The target was a terminase small subunit, or possibly one domain of it, a protein involved in viral DNA packaging. The site was largely helical, with adjoining loops, and the binder was a 64-residue minibinder. All structures and binding effects were computed rather than measured.

Target sequence: MAWIRTKENKLYKDAEGNKVDTKDWQNAPVELWNTTTFMEYVAHLNQQKYGRVPINASLQTLRAIMKKDIERFGAEALKIFLEMAVADYRGNARYPTLSYSQARLLYMERFMSVAIEKAQQKAVDEATPQTEYTLEEVVDLF

Starting binder, the initial running best: MSDDEELTEEDLEDASLFIEFESLIRSNPKEAEKSGKKKLKSPKLREFARAAIEFYLDWLEENA

Predicted complex (target, then binder):
């Protein structure tokens, strides 16, 4: 089901015209994710791994940085980057979760280029109906 | 919350300090640590950059 966003309305609607929740990362195609969708996804990743959601300082500043990252790297790459960052991070008593800004500080240099490569490969795979995994592909994902 | 909301001058400075700190970590980690400790003494350091610097210095201590 395709989501539709227009400049005039700044609203998300599905192909049937139903209003959609920009927080609903599970059902929204990743290419339409905005900063709200990503914030929900980061919270989900942390809830799953650590049982807690991160506390964000200055939501306005965070959204501005994240919006530029979405534009610069693309939503799929950013999603993969966050998955890699949360998977690698080991929390401690003072910082039990990994917020978006913390992920940037620790992992941007190490993970973003790989995340971009994985996002490009995924786009190629979806354009060429290839659904089988290879051992090399699985290893690269980790 | 709207992605189009305009930042205040203070929010822009906060974001700029965070980006500068990130860049310093990459280029000169020892200077990033020194600069971070100095910046934390300033009451002008706002929430976003302050939290980031505090986190990074704690991470260094735990992983040194």
């Amino acid at each position: 089901m395709a989501w539709i966003r227009t400049k005039e309305n700044k609203l998300y609607k599905d192909a049937e015209g139903n209003k959609v929740d920009t927080k609903d990362w599970q059902n929204a195609p990743v290419e339409l994710w905005n900063t709200t969708t990503f914030m929900e996804y980061v919270a989900h990743l942390n809830q799953q791994k650590y049982g807690r959601v991160p506390i964000n300082a200055s939501l306005q500043t965070l959204r501005a940085i994240m919006k530029k990252d979405i534009e610069r790297f693309g939503a799929e790459a950013l999603k993969i980057f966050l998955e890699m960052a949360v998977a690698d991070y080991r929390g401690n008593a003072r910082y039990p979760t990994l917020s978006y800004s913390q992920a940037r500080l620790l992992y941007m240099e190490r993970f973003m280029s790989v995340a971009i490569e994985k996002a490009q490969q995924k786009a190629v795979d979806e354009a060429t109906p290839q659904t089988e995994y290879t051992l090399e592909e699985v290893v690269d994902l980790f | 919350m709207s992605d189009d909301e305009e930042l205040t001058e203070e929010d822009l400075e906060d974001a700029s300090l965070f980006i500068e700190f990130e860049s310093l970590i990459r280029s000169n980690p020892k200077e990033a640590e020194k600069s971070g400790k100095k910046k934390l003494k300033s009451p002008k350091l706002r929430e976003f950059a302050r939290a980031a610097i505090e986190f990074y210095l704690d991470w260094l201590e735990e992983n040194a």

## Variant 1: F55Y

F55Y was assessed, and the verdict was a large predicted loss. In the binder's third helix, Phe55 had packed against target Tyr89, Tyr95, Gln102 and Leu106. Tyrosine kept these contacts except Tyr89, and new polar bonds from binder Asp58 did not compensate. The added hydroxyl may have fitted poorly in this largely aromatic and aliphatic pocket.

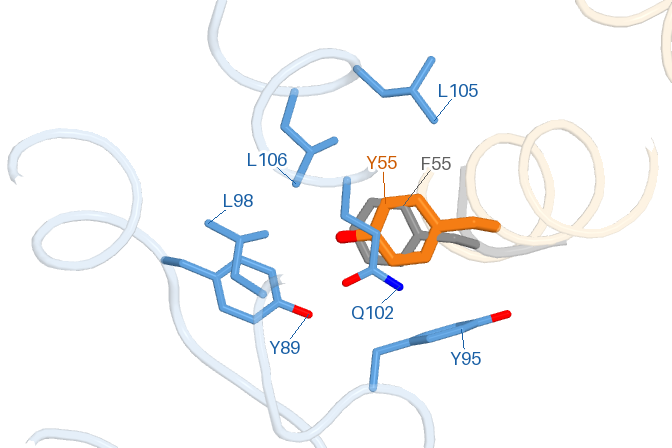
F55Y near target Tyr89, Tyr95, Gln102 and Leu106, with the old side chain gray, the new one orange and target residues blue. Dashes in these pictures mark polar contacts in a single prediction; only those that persist from model to model count as bonds in the text.

## Variant 2: F48Q

The binder carrying F48Q was predicted to match the running best. Phe48, also in the third helix, had packed on target Ser58, Thr61, Leu62, Ile65 and Ser101. Glutamine still packed on Thr61 and Leu62, and hydrogen-bonded to Ser101 and the backbone of Ala57 and Ser58. These bonds plausibly made up for the missing ring.

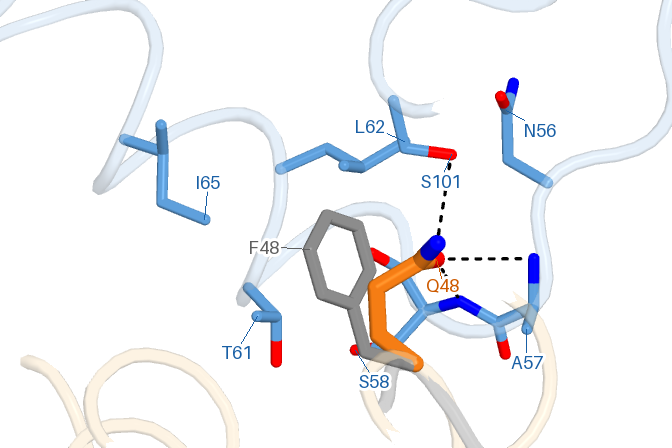
F48Q with target Ala57, Ser58, Thr61, Leu62, Ile65 and Ser101.

## Variant 3: A15T

The A15T variant was expected to bind on par with the running best. In the binder's first helix, threonine touched target Ile65 just as alanine had, suggesting room for a small branched side chain.

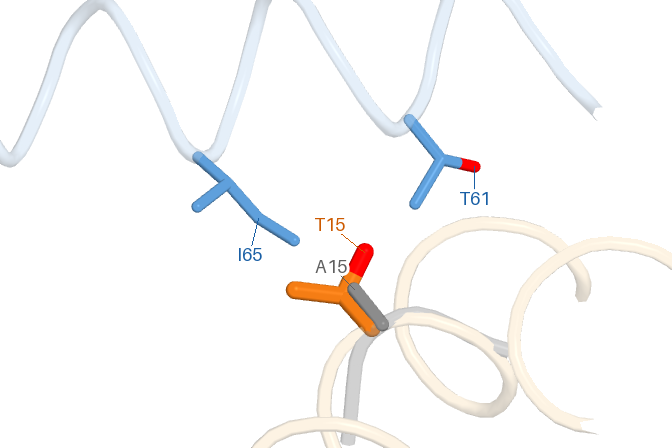
A15T beside target Thr61 and Ile65.

## Variant 4: D4E

Relative to the running best, D4E bound about the same in the model. Asp4, in the binder's N-terminal loop, had only grazed target Lys10, and the longer glutamate found no stable partner.

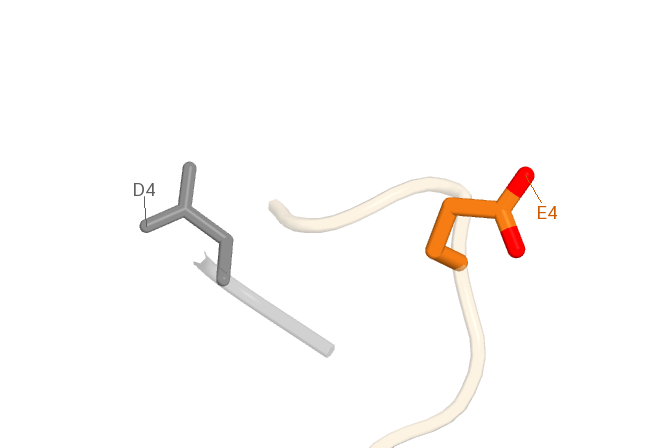
D4E, with the old binder overlaid on the new pose and no target residue close enough to draw.

## Variant 5: F48Y

For F48Y, the predicted verdict was neutral. Tyrosine reproduced the packing of Phe48 on target Ser58, Thr61, Leu62, Ile65 and Ser101. Unlike the pocket around binder position 55, this partly polar patch appeared to accommodate a hydroxyl.

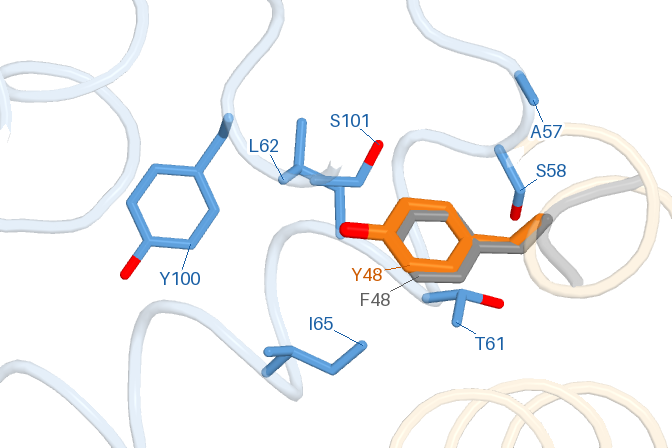
F48Y among target Ser58, Thr61, Leu62, Ile65 and Ser101.

## Variant 6: F55L

With F55L, the binder was predicted to fall far short of the running best. Leucine reached only target Gln102, giving up Tyr89, Tyr95 and Leu106. The pose shifted, and binder Phe18 and Phe48 also lost some packing. Hydrophobicity alone was apparently insufficient without the reach and flat face of the ring.

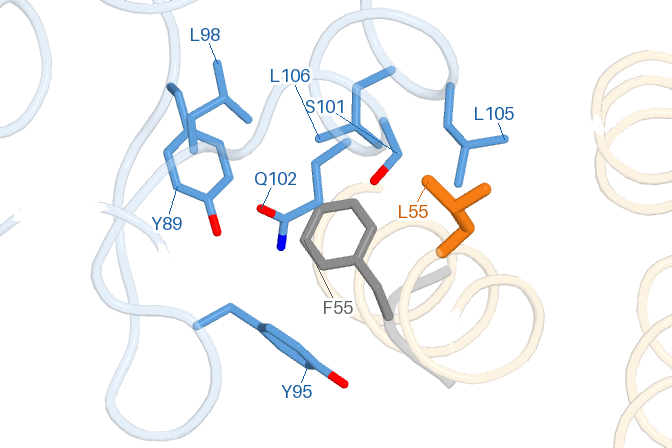
F55L with target Tyr89, Tyr95, Gln102 and Leu106.

## Variant 7: F48A

The F48A variant was expected to bind more weakly than the running best. Of the target residues that Phe48 had covered, alanine touched only Thr61. Since glutamine and tyrosine were both tolerated, the position seemed to need a side chain long enough to span the patch, whether through packing or hydrogen bonds.

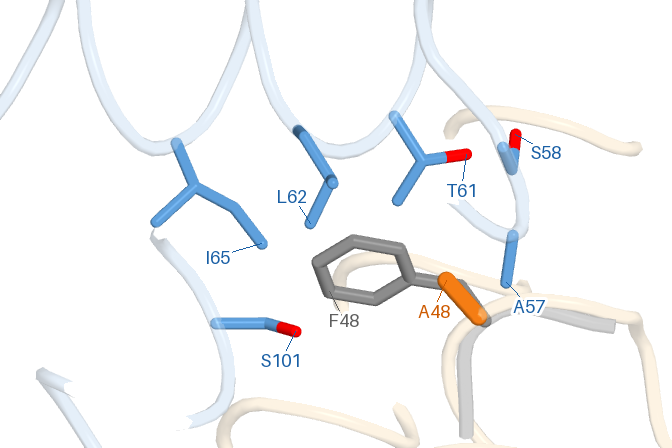
F48A facing target Ser58, Thr61, Leu62, Ile65 and Ser101.

## Variant 8: D11S

Compared with the running best, D11S left predicted binding essentially unchanged. Asp11, in the first helix, had lightly brushed target Ser58, Gln60 and Thr61, whereas serine packed on Gln60. The negative charge seemed dispensable beside these uncharged residues.

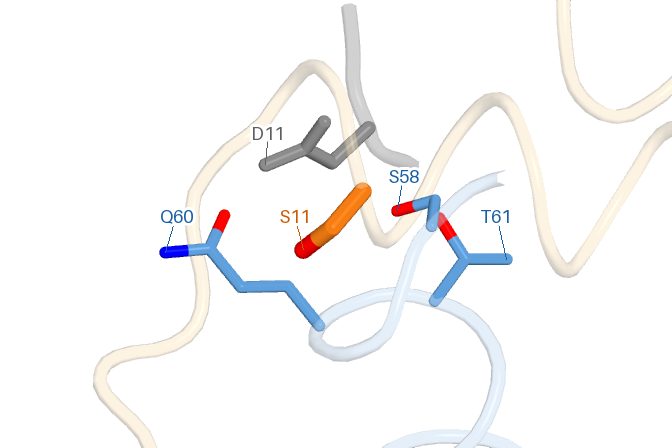
D11S near target Ser58, Gln60 and Thr61.

## Variant 9: D3N

D3N received a neutral verdict in the prediction. Binder Asp3 had hydrogen-bonded to target Thr35, while asparagine made no lasting contact. That bond, from a presumably mobile terminal loop, appeared to contribute little.

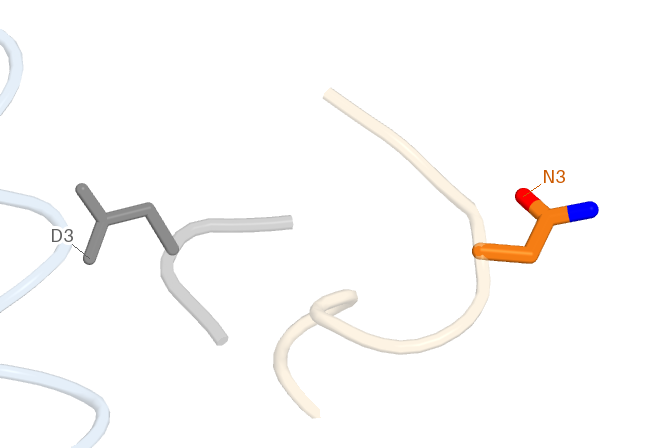
D3N, with the old binder overlaid on the new pose and no target residue within drawing range.

## Variant 10: E47D

The binder bearing E47D was modelled as equalling the running best. In the third helix, the shorter aspartate kept both the charge of Glu47 and its contact with target Ala57, so the extra methylene seemed unnecessary.

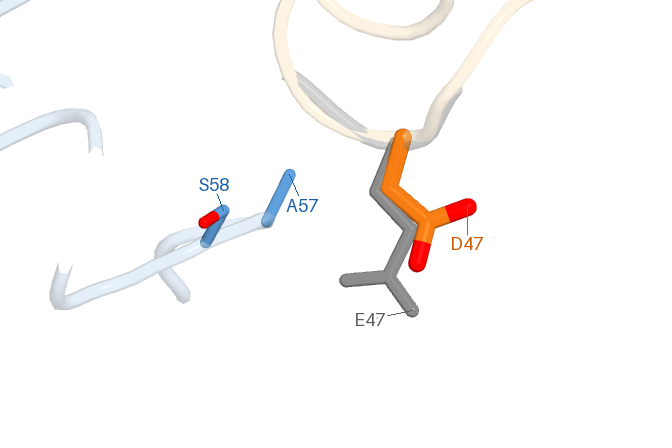
E47D beside target Ala57 and Ser58.

## Variant 11: A15I

The A15I variant was expected to show binding comparable to the running best. Isoleucine retained the contact of Ala15 with target Ile65 and added Thr61. As with threonine, the extra bulk was accepted without evident benefit.

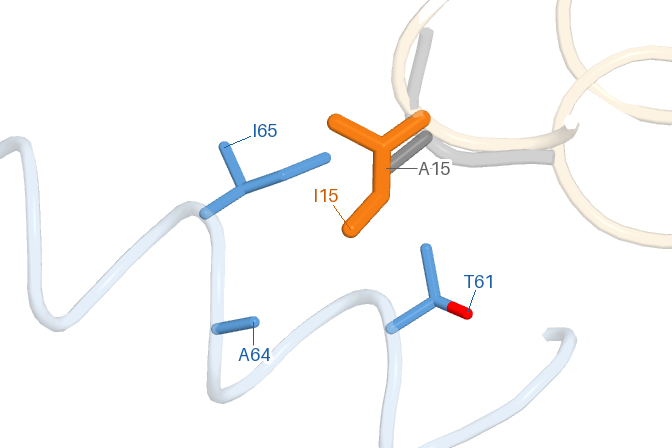
A15I with target Thr61, Ala64 and Ile65.

## Variant 12: I25W

Relative to the running best, I25W was predicted to bind worse. Ile25, in the first helix, had lain just within reach of target Leu105, and tryptophan made no steady contact. Elsewhere, binder Tyr56 gained packing on target Leu105 and Leu106, while Phe55 lost target Tyr89. The bulky indole may have disturbed the binder's own helix packing, although the contacts did not establish a cause.

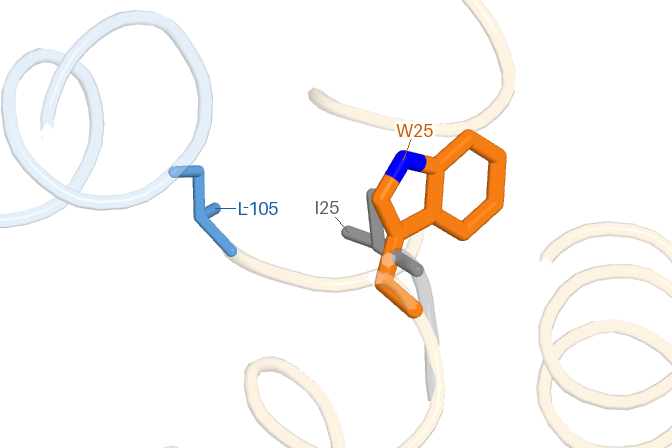
I25W near target Leu105.

## Variant 13: F18Y

For F18Y, the verdict was a predicted gain, and this variant became the running best. Phe18, in the first helix, had packed on target Ile65, Ser101, Arg104 and Leu105. Tyrosine preserved that packing and added a hydrogen bond to the Ser101 backbone. Binder Ile25 also settled onto target Leu105, Glu47 onto Ser58, and Tyr56 onto Leu106. The hydroxyl plausibly helped by finding a polar partner without displacing the ring.

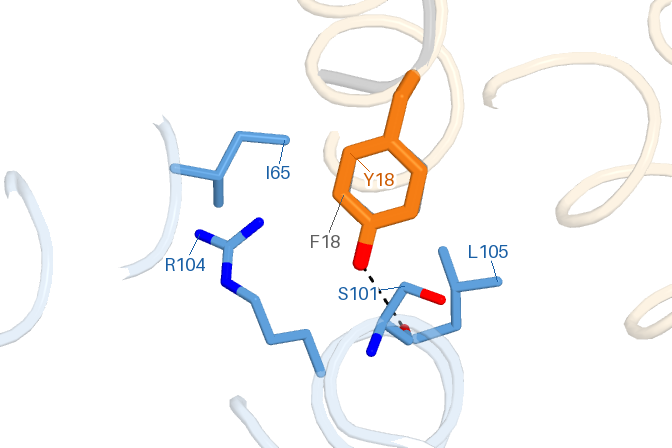
F18Y with target Ile65, Ser101, Arg104 and Leu105.

## Variant 14: R26A

The binder carrying R26A was predicted to perform like the running best, which retained F18Y. Arg26, in the first helix, had packed against target Glu109, which alanine scarcely reached. Although arginine complemented that acidic residue, the pairing seemed to add little in this pose.

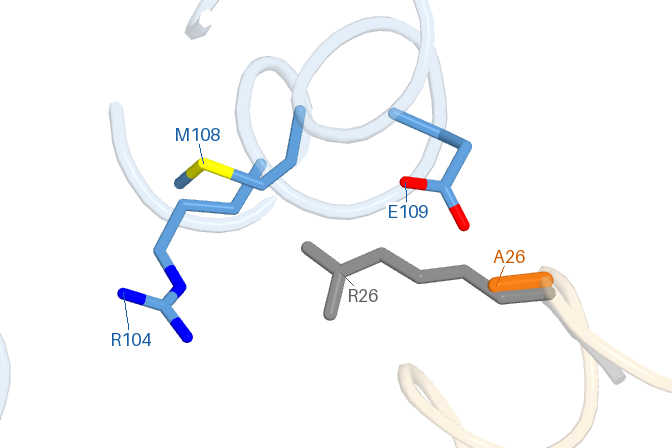
R26A near target Arg104, Met108 and Glu109.

## Variant 15: A52G

The A52G variant was expected to bind more strongly than the running best, and it took over with F18Y/A52G. Both alanine and glycine at this third-helix position only skimmed target Leu105, but the pose shifted. Binder Asp4 gained packing on target Thr35, and Leu7 on Arg63 and Lys67. Meanwhile, binder Tyr18 lost its hydrogen bond and its packing on target Ser101 and Arg104. Glycine usually destabilizes helices, but removing the methyl group may have let the binder seat differently, an indirect effect that local contacts did not explain.

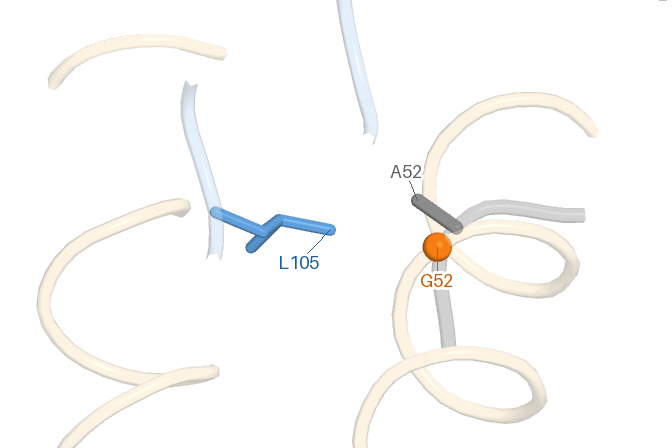
A52G beside target Leu105.

## Variant 16: S2F

Against the new running best, S2F made no appreciable difference to predicted binding. Ser2, in the N-terminal loop, had been in marginal contact with target Lys10. Phenylalanine hydrogen-bonded to target Thr36 through its backbone, but its ring found no steady packing.

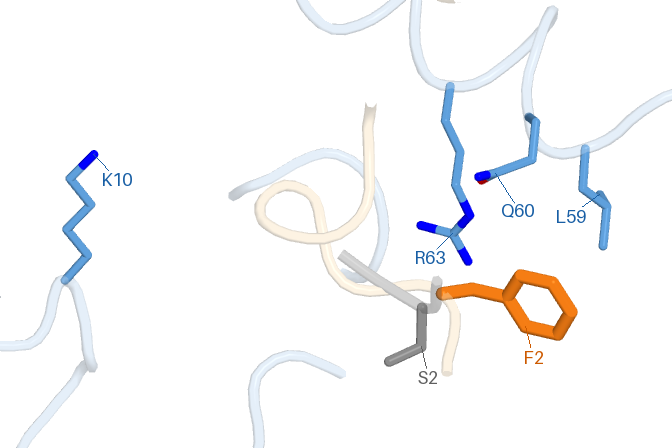
S2F with target Lys10, Leu59, Gln60 and Arg63.

## Variant 17: A51D

A51D was evaluated, and the verdict was a predicted loss. Ala51, in the third helix, had made no stable target contact, whereas aspartate packed on target Ala57. The pose shifted, restoring the binder Tyr18 contacts lost with A52G but removing those gained by Asp4 and Leu7. A larger, charged side chain may have been incompatible with the seating that Gly52 allowed.

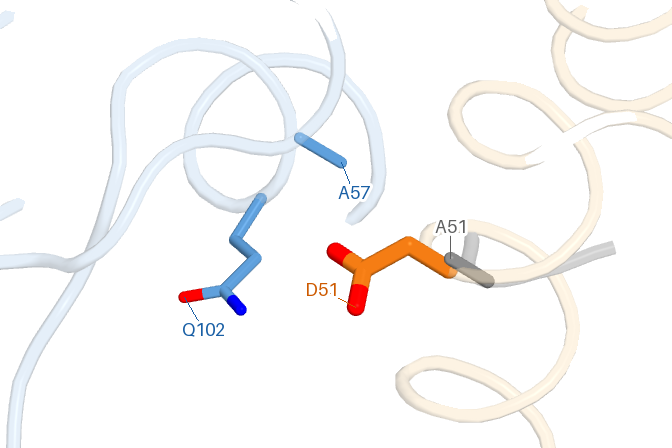
A51D near target Ala57 and Gln102.

## Variant 18: F55E

With F55E, the binder was predicted to underperform the running best by a wide margin. Glutamate lost the packing of Phe55 on target Tyr89, Tyr95, Gln102 and Leu106. Instead it hydrogen-bonded to Ser99 and Ser101 and, through its backbone, to Tyr95. In contrast to glutamine at binder position 48, polar bonds apparently could not stand in for this ring.

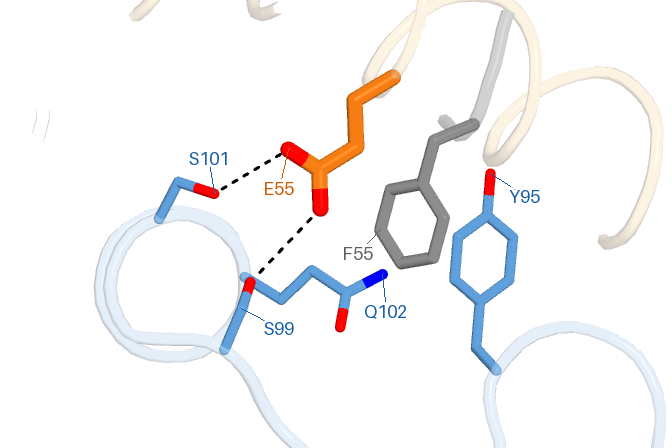
F55E with target Tyr95, Ser99, Ser101 and Gln102, the old binder overlaid on the new pose.

## Variant 19: L12M

The L12M variant was expected to bind about as well as the running best. Leu12, in the first helix, had packed on target Ala64, and the flexible methionine extended to Lys67 and Lys68 as well. Binder Leu7 lost target Gln60 and binder Glu54 lost target Arg94, perhaps offsetting the added contact.

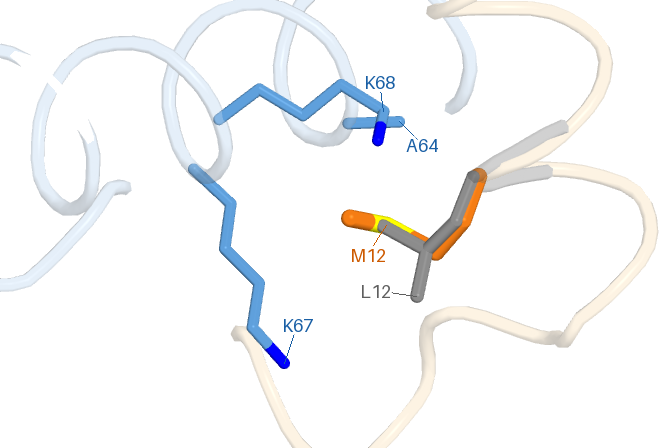
L12M with target Ala64, Lys67 and Lys68.

## What the predictions favored

The best design overall was F18Y/A52G, which had a confidently modelled interface and was predicted to bind better than the starting binder.

Final sequence: MSDDEELTEEDLEDASLYIEFESLIRSNPKEAEKSGKKKLKSPKLREFARAGIEFYLDWLEENA

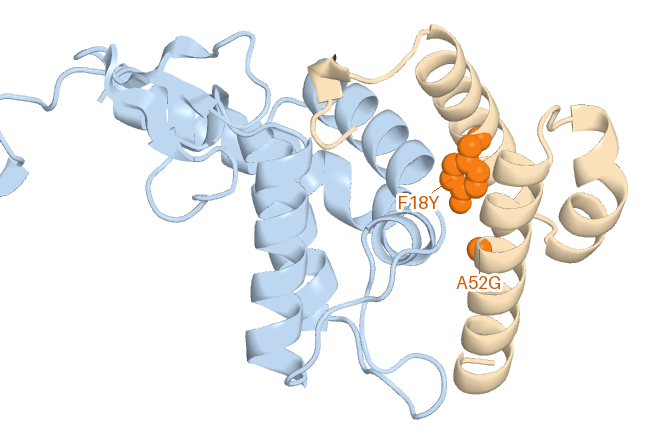
The final complex, with the target pale blue, the binder pale orange and the F18Y/A52G positions marked by orange spheres.

The predictions favored a binder that laid its first and third helices across the target's hydrophobic surface around Ile65, Leu105 and Leu106. The strictest requirement was phenylalanine at binder position 55, against target Tyr89, Tyr95, Gln102 and Leu106. Position 48 needed reach toward target Thr61, Leu62 and Ser101, which phenylalanine, tyrosine or glutamine supplied. Tyrosine was preferred to phenylalanine at position 18, although in the final pose it packed only on target Ile65. Small residues suited the middle of the third helix, with alanine at 51 and glycine at 52.

Around this core, the final model paired binder Glu22, Arg26, Glu54 and Asp58 with oppositely charged target Arg104, Glu109 and Arg94. Only Arg26 was mutated, and it was dispensable in the earlier pose. The mutations tried at binder positions 2, 3, 4, 11, 12, 15 and 47 had little effect, even when they added contacts. The predictions argued against alanine at 48, tryptophan at 25, aspartate at 51 and, most strongly, replacing Phe55 with tyrosine, leucine or glutamate.